Engineer: An isoleucine on a helix marks the middle of the site on our target, the antibiotic biosynthesis monooxygenase from Neisseriaceae.

The target sequence is: MVQSSEVFVTAQFRVRPGQEEAMRSLLNKLAEATRTEAGCLSYRYCQSTTEPLCLTSIEHWQDGTAEAAHWKTPHLQEALIALGGLMDGEAEVHRYRPFE

The starting minibinder is: QLKLDELTPQQKKAFNSFLKSVKRFAEEDGSFSSALKNYSSIFKVVGFSDEEIKEIKKKGKKEYNKYKKKNKKKKKKKKKKKKKQ

Predicted complex (target, then binder):
Amino acid sequence: MVQSSEVFVTAQFRVRPGQEEAMRSLLNKLAEATRTEAGCLSYRYCQSTTEPLCLTSIEHWQDGTAEAAHWKTPHLQEALIALGGLMDGEAEVHRYRPFE
Amino acid sequence: QLKLDELTPQQKKAFNSFLKSVKRFAEEDGSFSSALKNYSSIFKVVGFSDEEIKEIKKKGKKEYNKYKKKNKKKKKKKKKKKKKQ
């Protein structure tokens, strides 16, 4: 059975108007640190092509254990605190398995 | 049961960042609900208990109302100056 243990994650959120460059800088640092984590297969932030203030992460984790460990890292927790001042609202997090 | 001197560094940072958000939203005529919404999940991630989160919300609402009253007084004063001109 190849029920992949892999987890794909999107975290969708909005940038407060005027905070775009601070957000870009923060997310680049976060993504760079996150890519060094054990079990992080890919991790990047993308901007909506129609709503410039709408962003999402697109994440690929080896398994749920790796994704859970991510939430405990200092670099994520520090980034989340900084995001509190830069986000307009909360992130919407969705988790997926391969549909193959 | 919020004990400020017993918070982890990340908890202190989250709490202070929240209070800054509360001030900003009160000054920009935003709602307390919106100020808290940015932080509702962050408090759990940095390890605040549900009881501690209730205390943080209470403290934040008190601060929000304080800054909202100050902002109203500033706006009334500014309007009076503009009408005299």

How do they meet?

Analyst: That isoleucine, target I81, touches Q10, K13 and A14 on the binder's first helix and I42 and V46 on its second. Binder N38 hydrogen bonds to the target backbone, and binder E28 forms a salt bridge with target R16. All structures and outcomes here are computed from predicted interfaces rather than measured.

Engineer: The first step pairs R24F in the binder's first helix with S40R in its second. What happens?

Analyst: Computed binding goes down, so the starting design remains the running best. Binder R24 sits near the like charge of target R16, and binder S40 hydrogen bonds to target E90. The variant has no reliable placement, so neither substitution can be singled out.

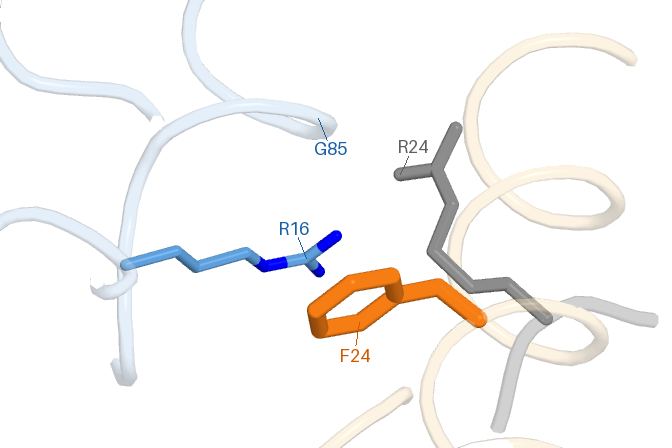
R24F is shown near target R16 and G85, with the old side chain gray, the new one orange and target residues blue. These views use one predicted model apiece and draw its polar contacts as dashes; the discussion ignores those that don't recur across predictions.

Engineer: What about S40R with Q10I?

Analyst: This pair is predicted to be advantageous and becomes the running best. Binder I10 keeps the glutamine's contacts with target Q77 and I81 and adds E78, while binder R40 turns the hydrogen bond to target E90 into a salt bridge. Binder V46 loses its contact with target I81. Nonpolar packing and charge pairing could both help, but their shares are unknown.

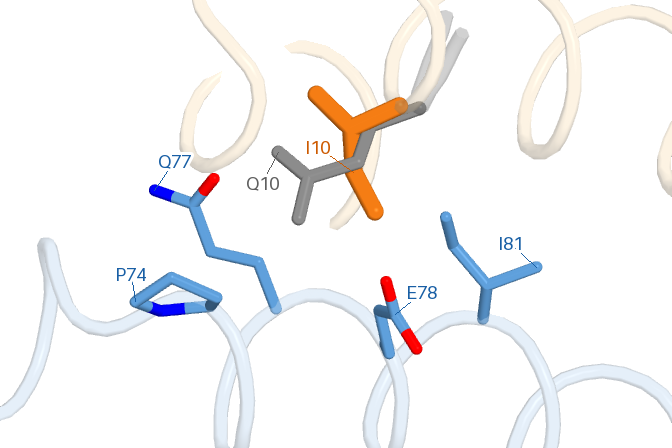
Q10I is shown with target P74, Q77, E78 and I81.

Engineer: And R24Y with N38Q, in the second helix?

Analyst: The calculation disfavors them. Binder Y24 removes the like charge near target R16 but finds no lasting contact. Binder N38 hydrogen bonds to the backbone of target G84, M87 and G89, whereas Q38 keeps only the M87 bond. The longer amide may fit this stretch less well, though its effect is not isolated.

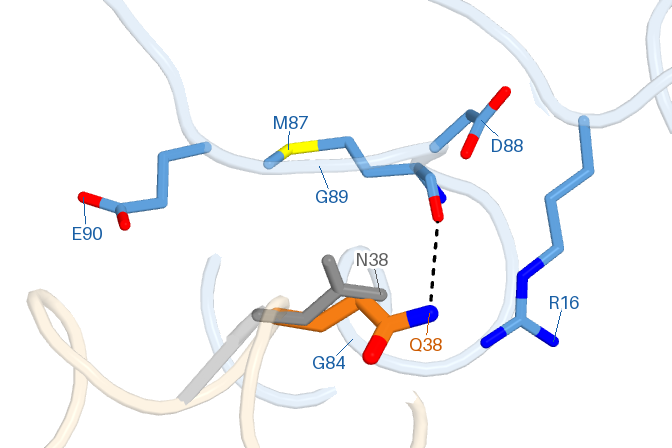
N38Q is shown with target R16, G84, M87, D88, G89 and E90.

Engineer: How does K13Y fare?

Analyst: It gives a poorer predicted binder. In the running best, K13 forms a salt bridge with target E78. Tyrosine lies against target E78 and I81, but that packing apparently cannot replace the charge pair.

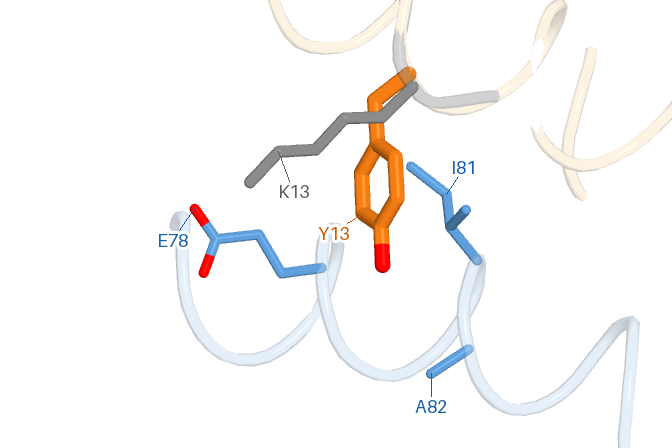
K13Y is shown with target E78, I81 and A82.

Engineer: What does R24W do alone?

Analyst: It is predicted to be damaging. The positive charge beside target R16 goes, but tryptophan makes no consistent contact in return. Removing an apparent repulsion is not enough, and the contacts leave the decline unexplained.

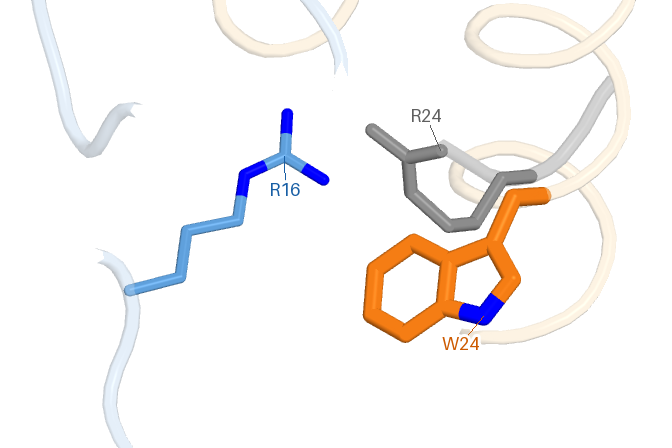
R24W is shown with target R16.

Engineer: Take I42L with V46T, both in the second helix.

Analyst: Computed binding falls. Leucine still meets target L80 and I81, and threonine, like valine, only grazes target Q77. However, binder K37 loses its contact with target G89, and binder N38 its packing and hydrogen bond with target G84. This suggests that small changes can unsettle contacts farther along the helix.

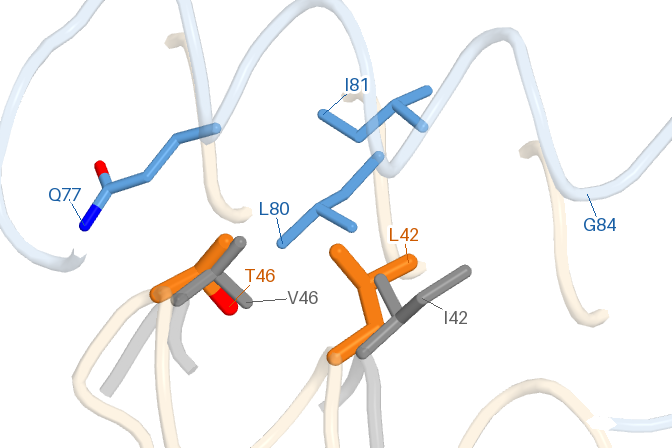
I42L and V46T are shown with target Q77, L80, I81 and G84.

Engineer: What about R24K?

Analyst: It is predicted to be tolerated, with about the same result, so the running best keeps R24. Lysine, like arginine, places a positive charge near target R16.

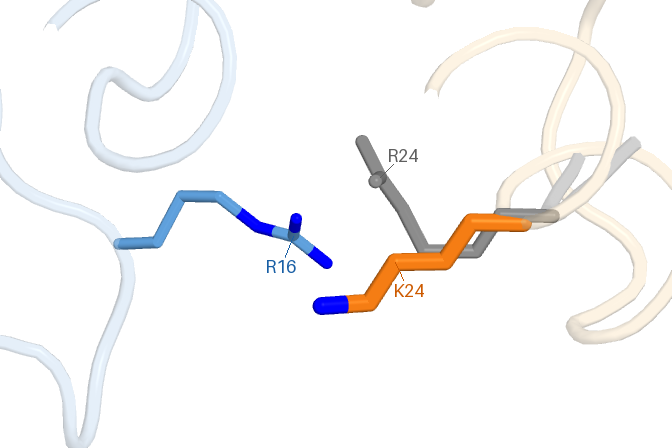
R24K is shown with target R16.

Engineer: And I10F, in the first helix?

Analyst: It is disfavored by the calculation. Phenylalanine keeps the contacts with target Q77, E78 and I81 and also reaches P74. A flat ring may suit this helical surface less well than isoleucine, despite touching more of it.

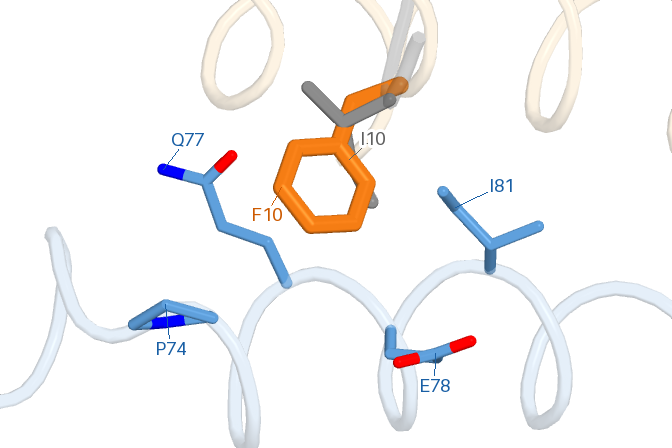
I10F is shown with target P74, Q77, E78 and I81.

Engineer: How about I10L?

Analyst: Computed binding goes down. Leucine touches target Q77, E78 and I81, just as isoleucine does. Since the two are equal in size, the difference may lie in where the side chain branches.

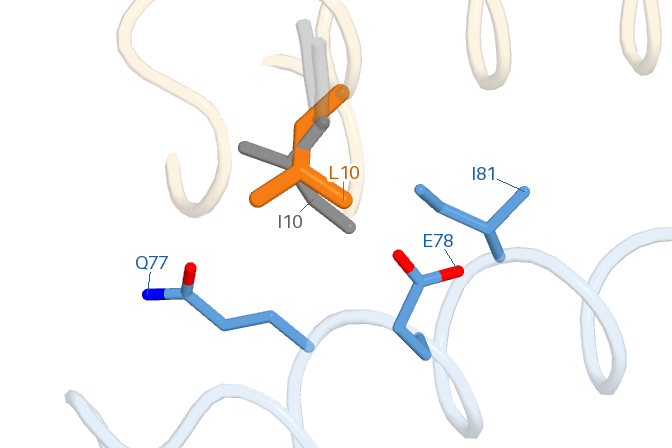
I10L is shown with target Q77, E78 and I81.

Engineer: The next step combines Y39F in the binder's second helix with K72V in its third.

Analyst: Predicted binding is essentially unchanged, and neither is carried forward. Either ring at binder position 39 rests on target G84, so the hydroxyl seems dispensable in this design. Binder position 72 has no lasting target contact as lysine or valine.

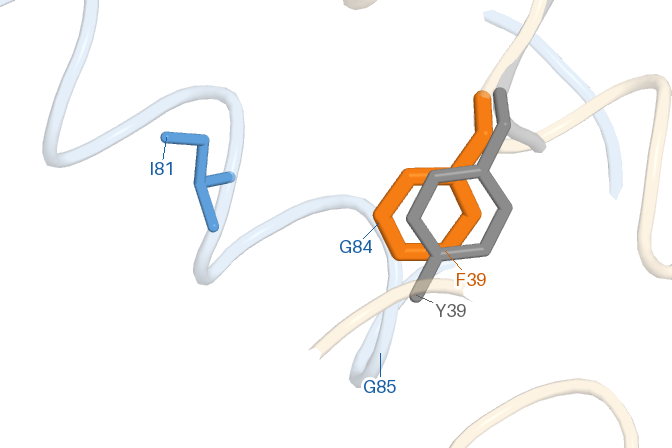
Y39F is shown with target I81, G84 and G85.

Engineer: What does V46N do?

Analyst: It is predicted to be severely damaging. Binder V46 only brushes target Q77, yet with asparagine the binder has no dependable placement. That light contact hardly explains the loss. Perhaps a polar amide disturbs the binder's own packing.

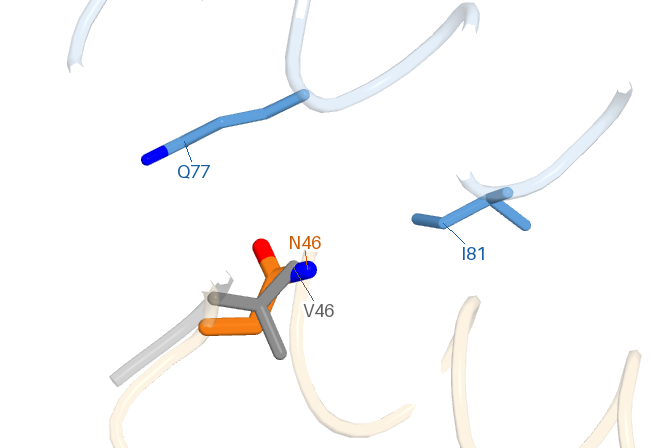
V46N is shown with target Q77 and I81.

Engineer: And K13A together with I42E?

Analyst: That is a far poorer predicted binder. The running best has K13 paired with target E78 and I42 against target L80 and I81, while the variant's position is uncertain. Losing a salt bridge and putting a carboxylate against nonpolar residues could each be costly.

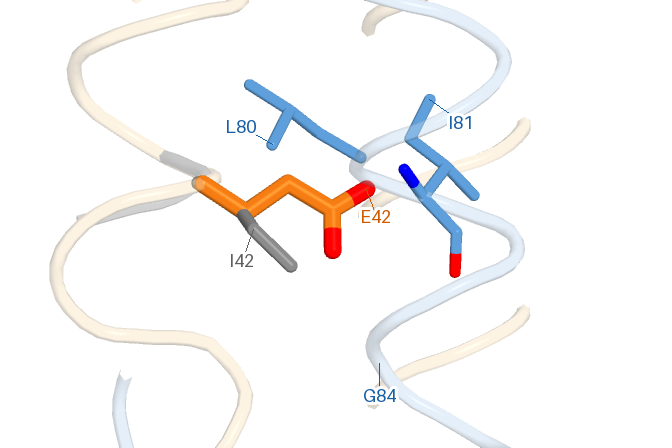
I42E is shown with target L80, I81 and G84, with the variant laid onto the earlier design's pose.

Engineer: What happens with I10Y?

Analyst: Computed binding drops sharply. Isoleucine's packing against target Q77, E78 and I81 gives way to a complex that cannot be modelled with confidence. Phenylalanine's smaller decline suggests that the hydroxyl adds a penalty beyond that of the ring.

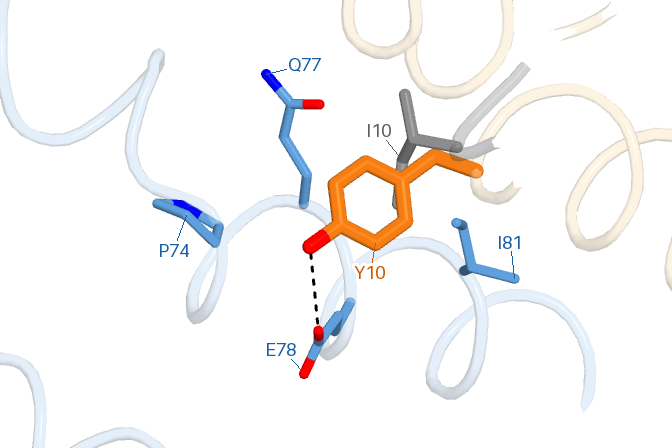
I10Y is shown with target P74, Q77, E78 and I81.

Engineer: How does K37T, in the second helix, compare?

Analyst: It is neutral in the calculation and is not kept. Threonine lies against the target loop at G89 and E90, as lysine does. Binder S17 gains a hydrogen bond to the backbone of target I81, with no net benefit.

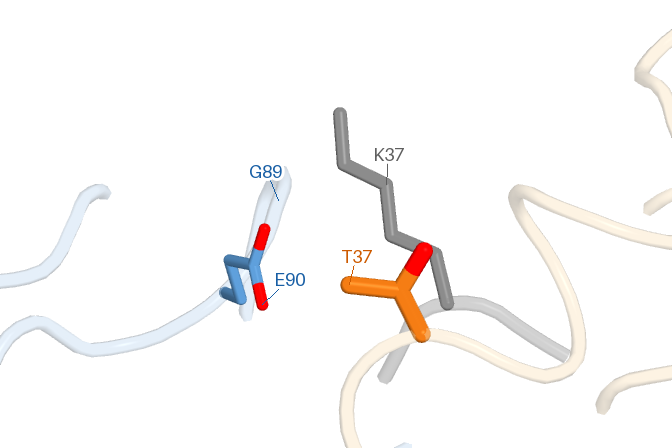
K37T is shown with target G89 and E90.

Engineer: What about S17A, in the first helix?

Analyst: Computed binding goes up, making this the running best. Serine and alanine both just skim target I81, but binder Y39 gains a hydrogen bond to the backbone of target G85. Alanine favors helices and may help seat the binder indirectly.

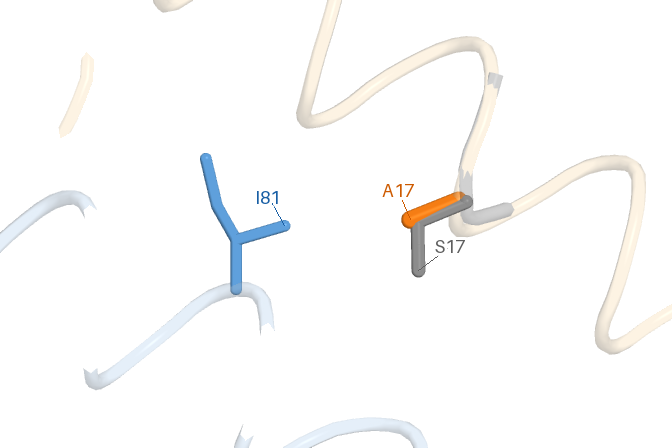
S17A is shown with target I81.

Engineer: And K37M on that design?

Analyst: It is predicted to be tolerated without a gain, so binder K37 stays. Both side chains rest against target E90. Together with the threonine result, this suggests that the position does not need a charge.

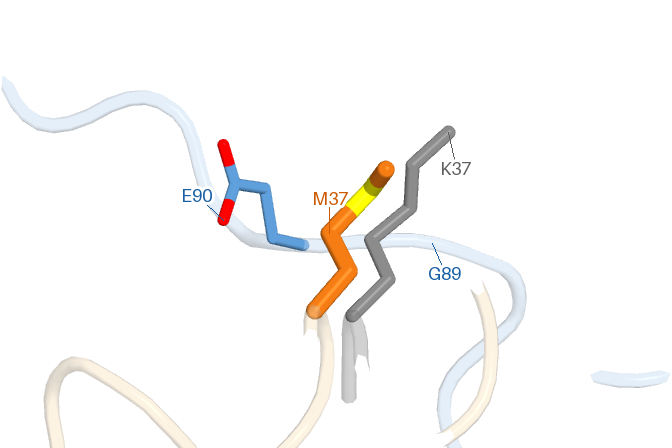
K37M is shown with target G89 and E90.

Engineer: What does A14V do?

Analyst: The calculation strongly disfavors it. Binder A14 sits directly against target I81, and with valine no trustworthy bound arrangement emerges. There is probably too little room for two extra methyl groups.

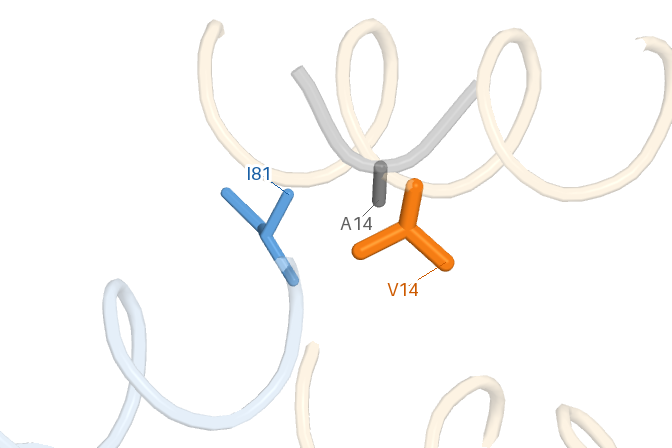
A14V is shown with target I81.

Engineer: How about S21N, farther along the first helix?

Analyst: It gives a far better predicted binder and becomes the running best. Serine has no consistent target contact, while asparagine lightly touches target G84 and G85. Binder Y39 gains packing against target I81, though binder N38 loses its hydrogen bond to target G84. The interface may settle more snugly, but these modest shifts do not fully explain so large a gain.

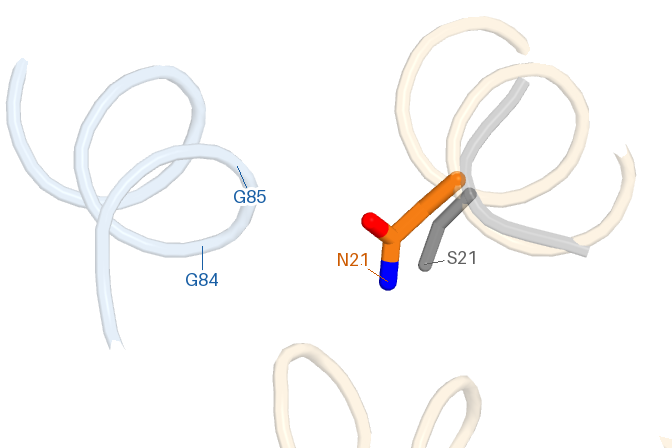
S21N is shown with target G84 and G85.

Engineer: And Y39S?

Analyst: Computed binding falls steeply, so the tyrosine stays. Binder Y39 covers target I81 and G84 and hydrogen bonds to the backbone of I81 and G85. Serine keeps none of this, and binder K37 loses its contact with target G89. Binder N21 gains a hydrogen bond to target G84's backbone, and binder E28 a salt bridge with target R16, but these apparently cannot make up for the ring.

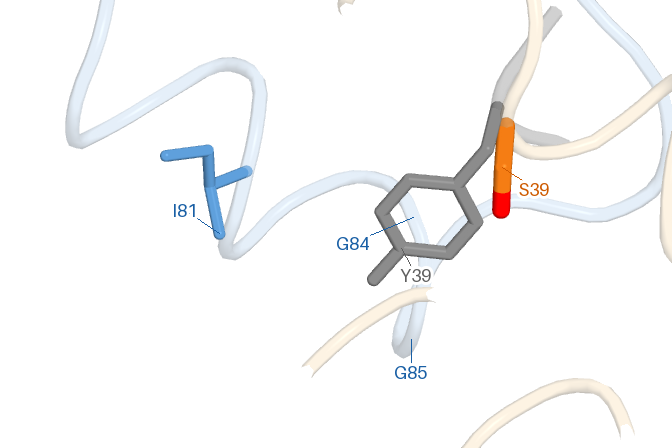
Y39S is shown with target I81, G84 and G85.

Engineer: Which design is best overall?

Analyst: The one carrying Q10I, S17A, S21N and S40R. It is a far better predicted binder than the start, with a confidently modelled interface.

Its sequence is: QLKLDELTPIQKKAFNAFLKNVKRFAEEDGSFSSALKNYRSIFKVVGFSDEEIKEIKKKGKKEYNKYKKKNKKKKKKKKKKKKKQ

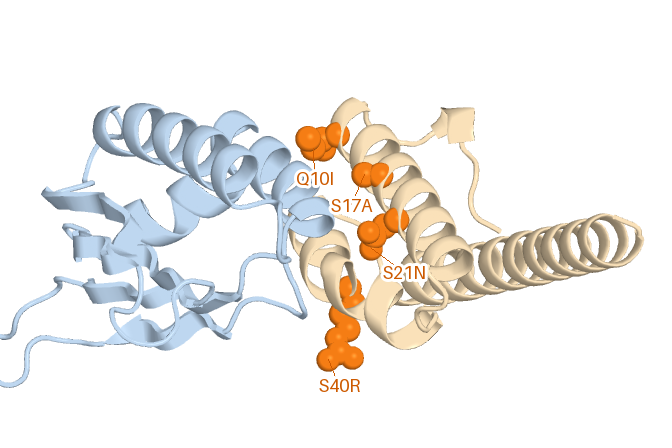
The final complex is shown with the target pale blue, the binder pale orange and side chains that differ from the start as orange spheres.

Engineer: So what does this target want from a binder?

Analyst: The predictions favor closely fitted nonpolar side chains around target I81: isoleucine at binder position 10, a small alanine at 14 and probably isoleucine at 42. Near target G84 and G85, whose lack of side chains leaves the backbone accessible, they favor an aromatic ring at binder position 39 and asparagine at 21, along with alanine at 17 beside target I81.

Around that core, binder N38 hydrogen bonds to the target's loop backbone, binder V45 rests against target W71 and Q77, and the positive binder residues K13 and R40 pair with target E78 and E90. Binder position 37 is permissive, and 24 accepts arginine or lysine.

On the binder, the predictions argue against aromatics at 10 or 24, leucine at 10, tyrosine at 13, added bulk at 14, serine at 39 and asparagine at 46. Glutamine at 38 and an acid at 42 are also suspect, though each appears only alongside another substitution.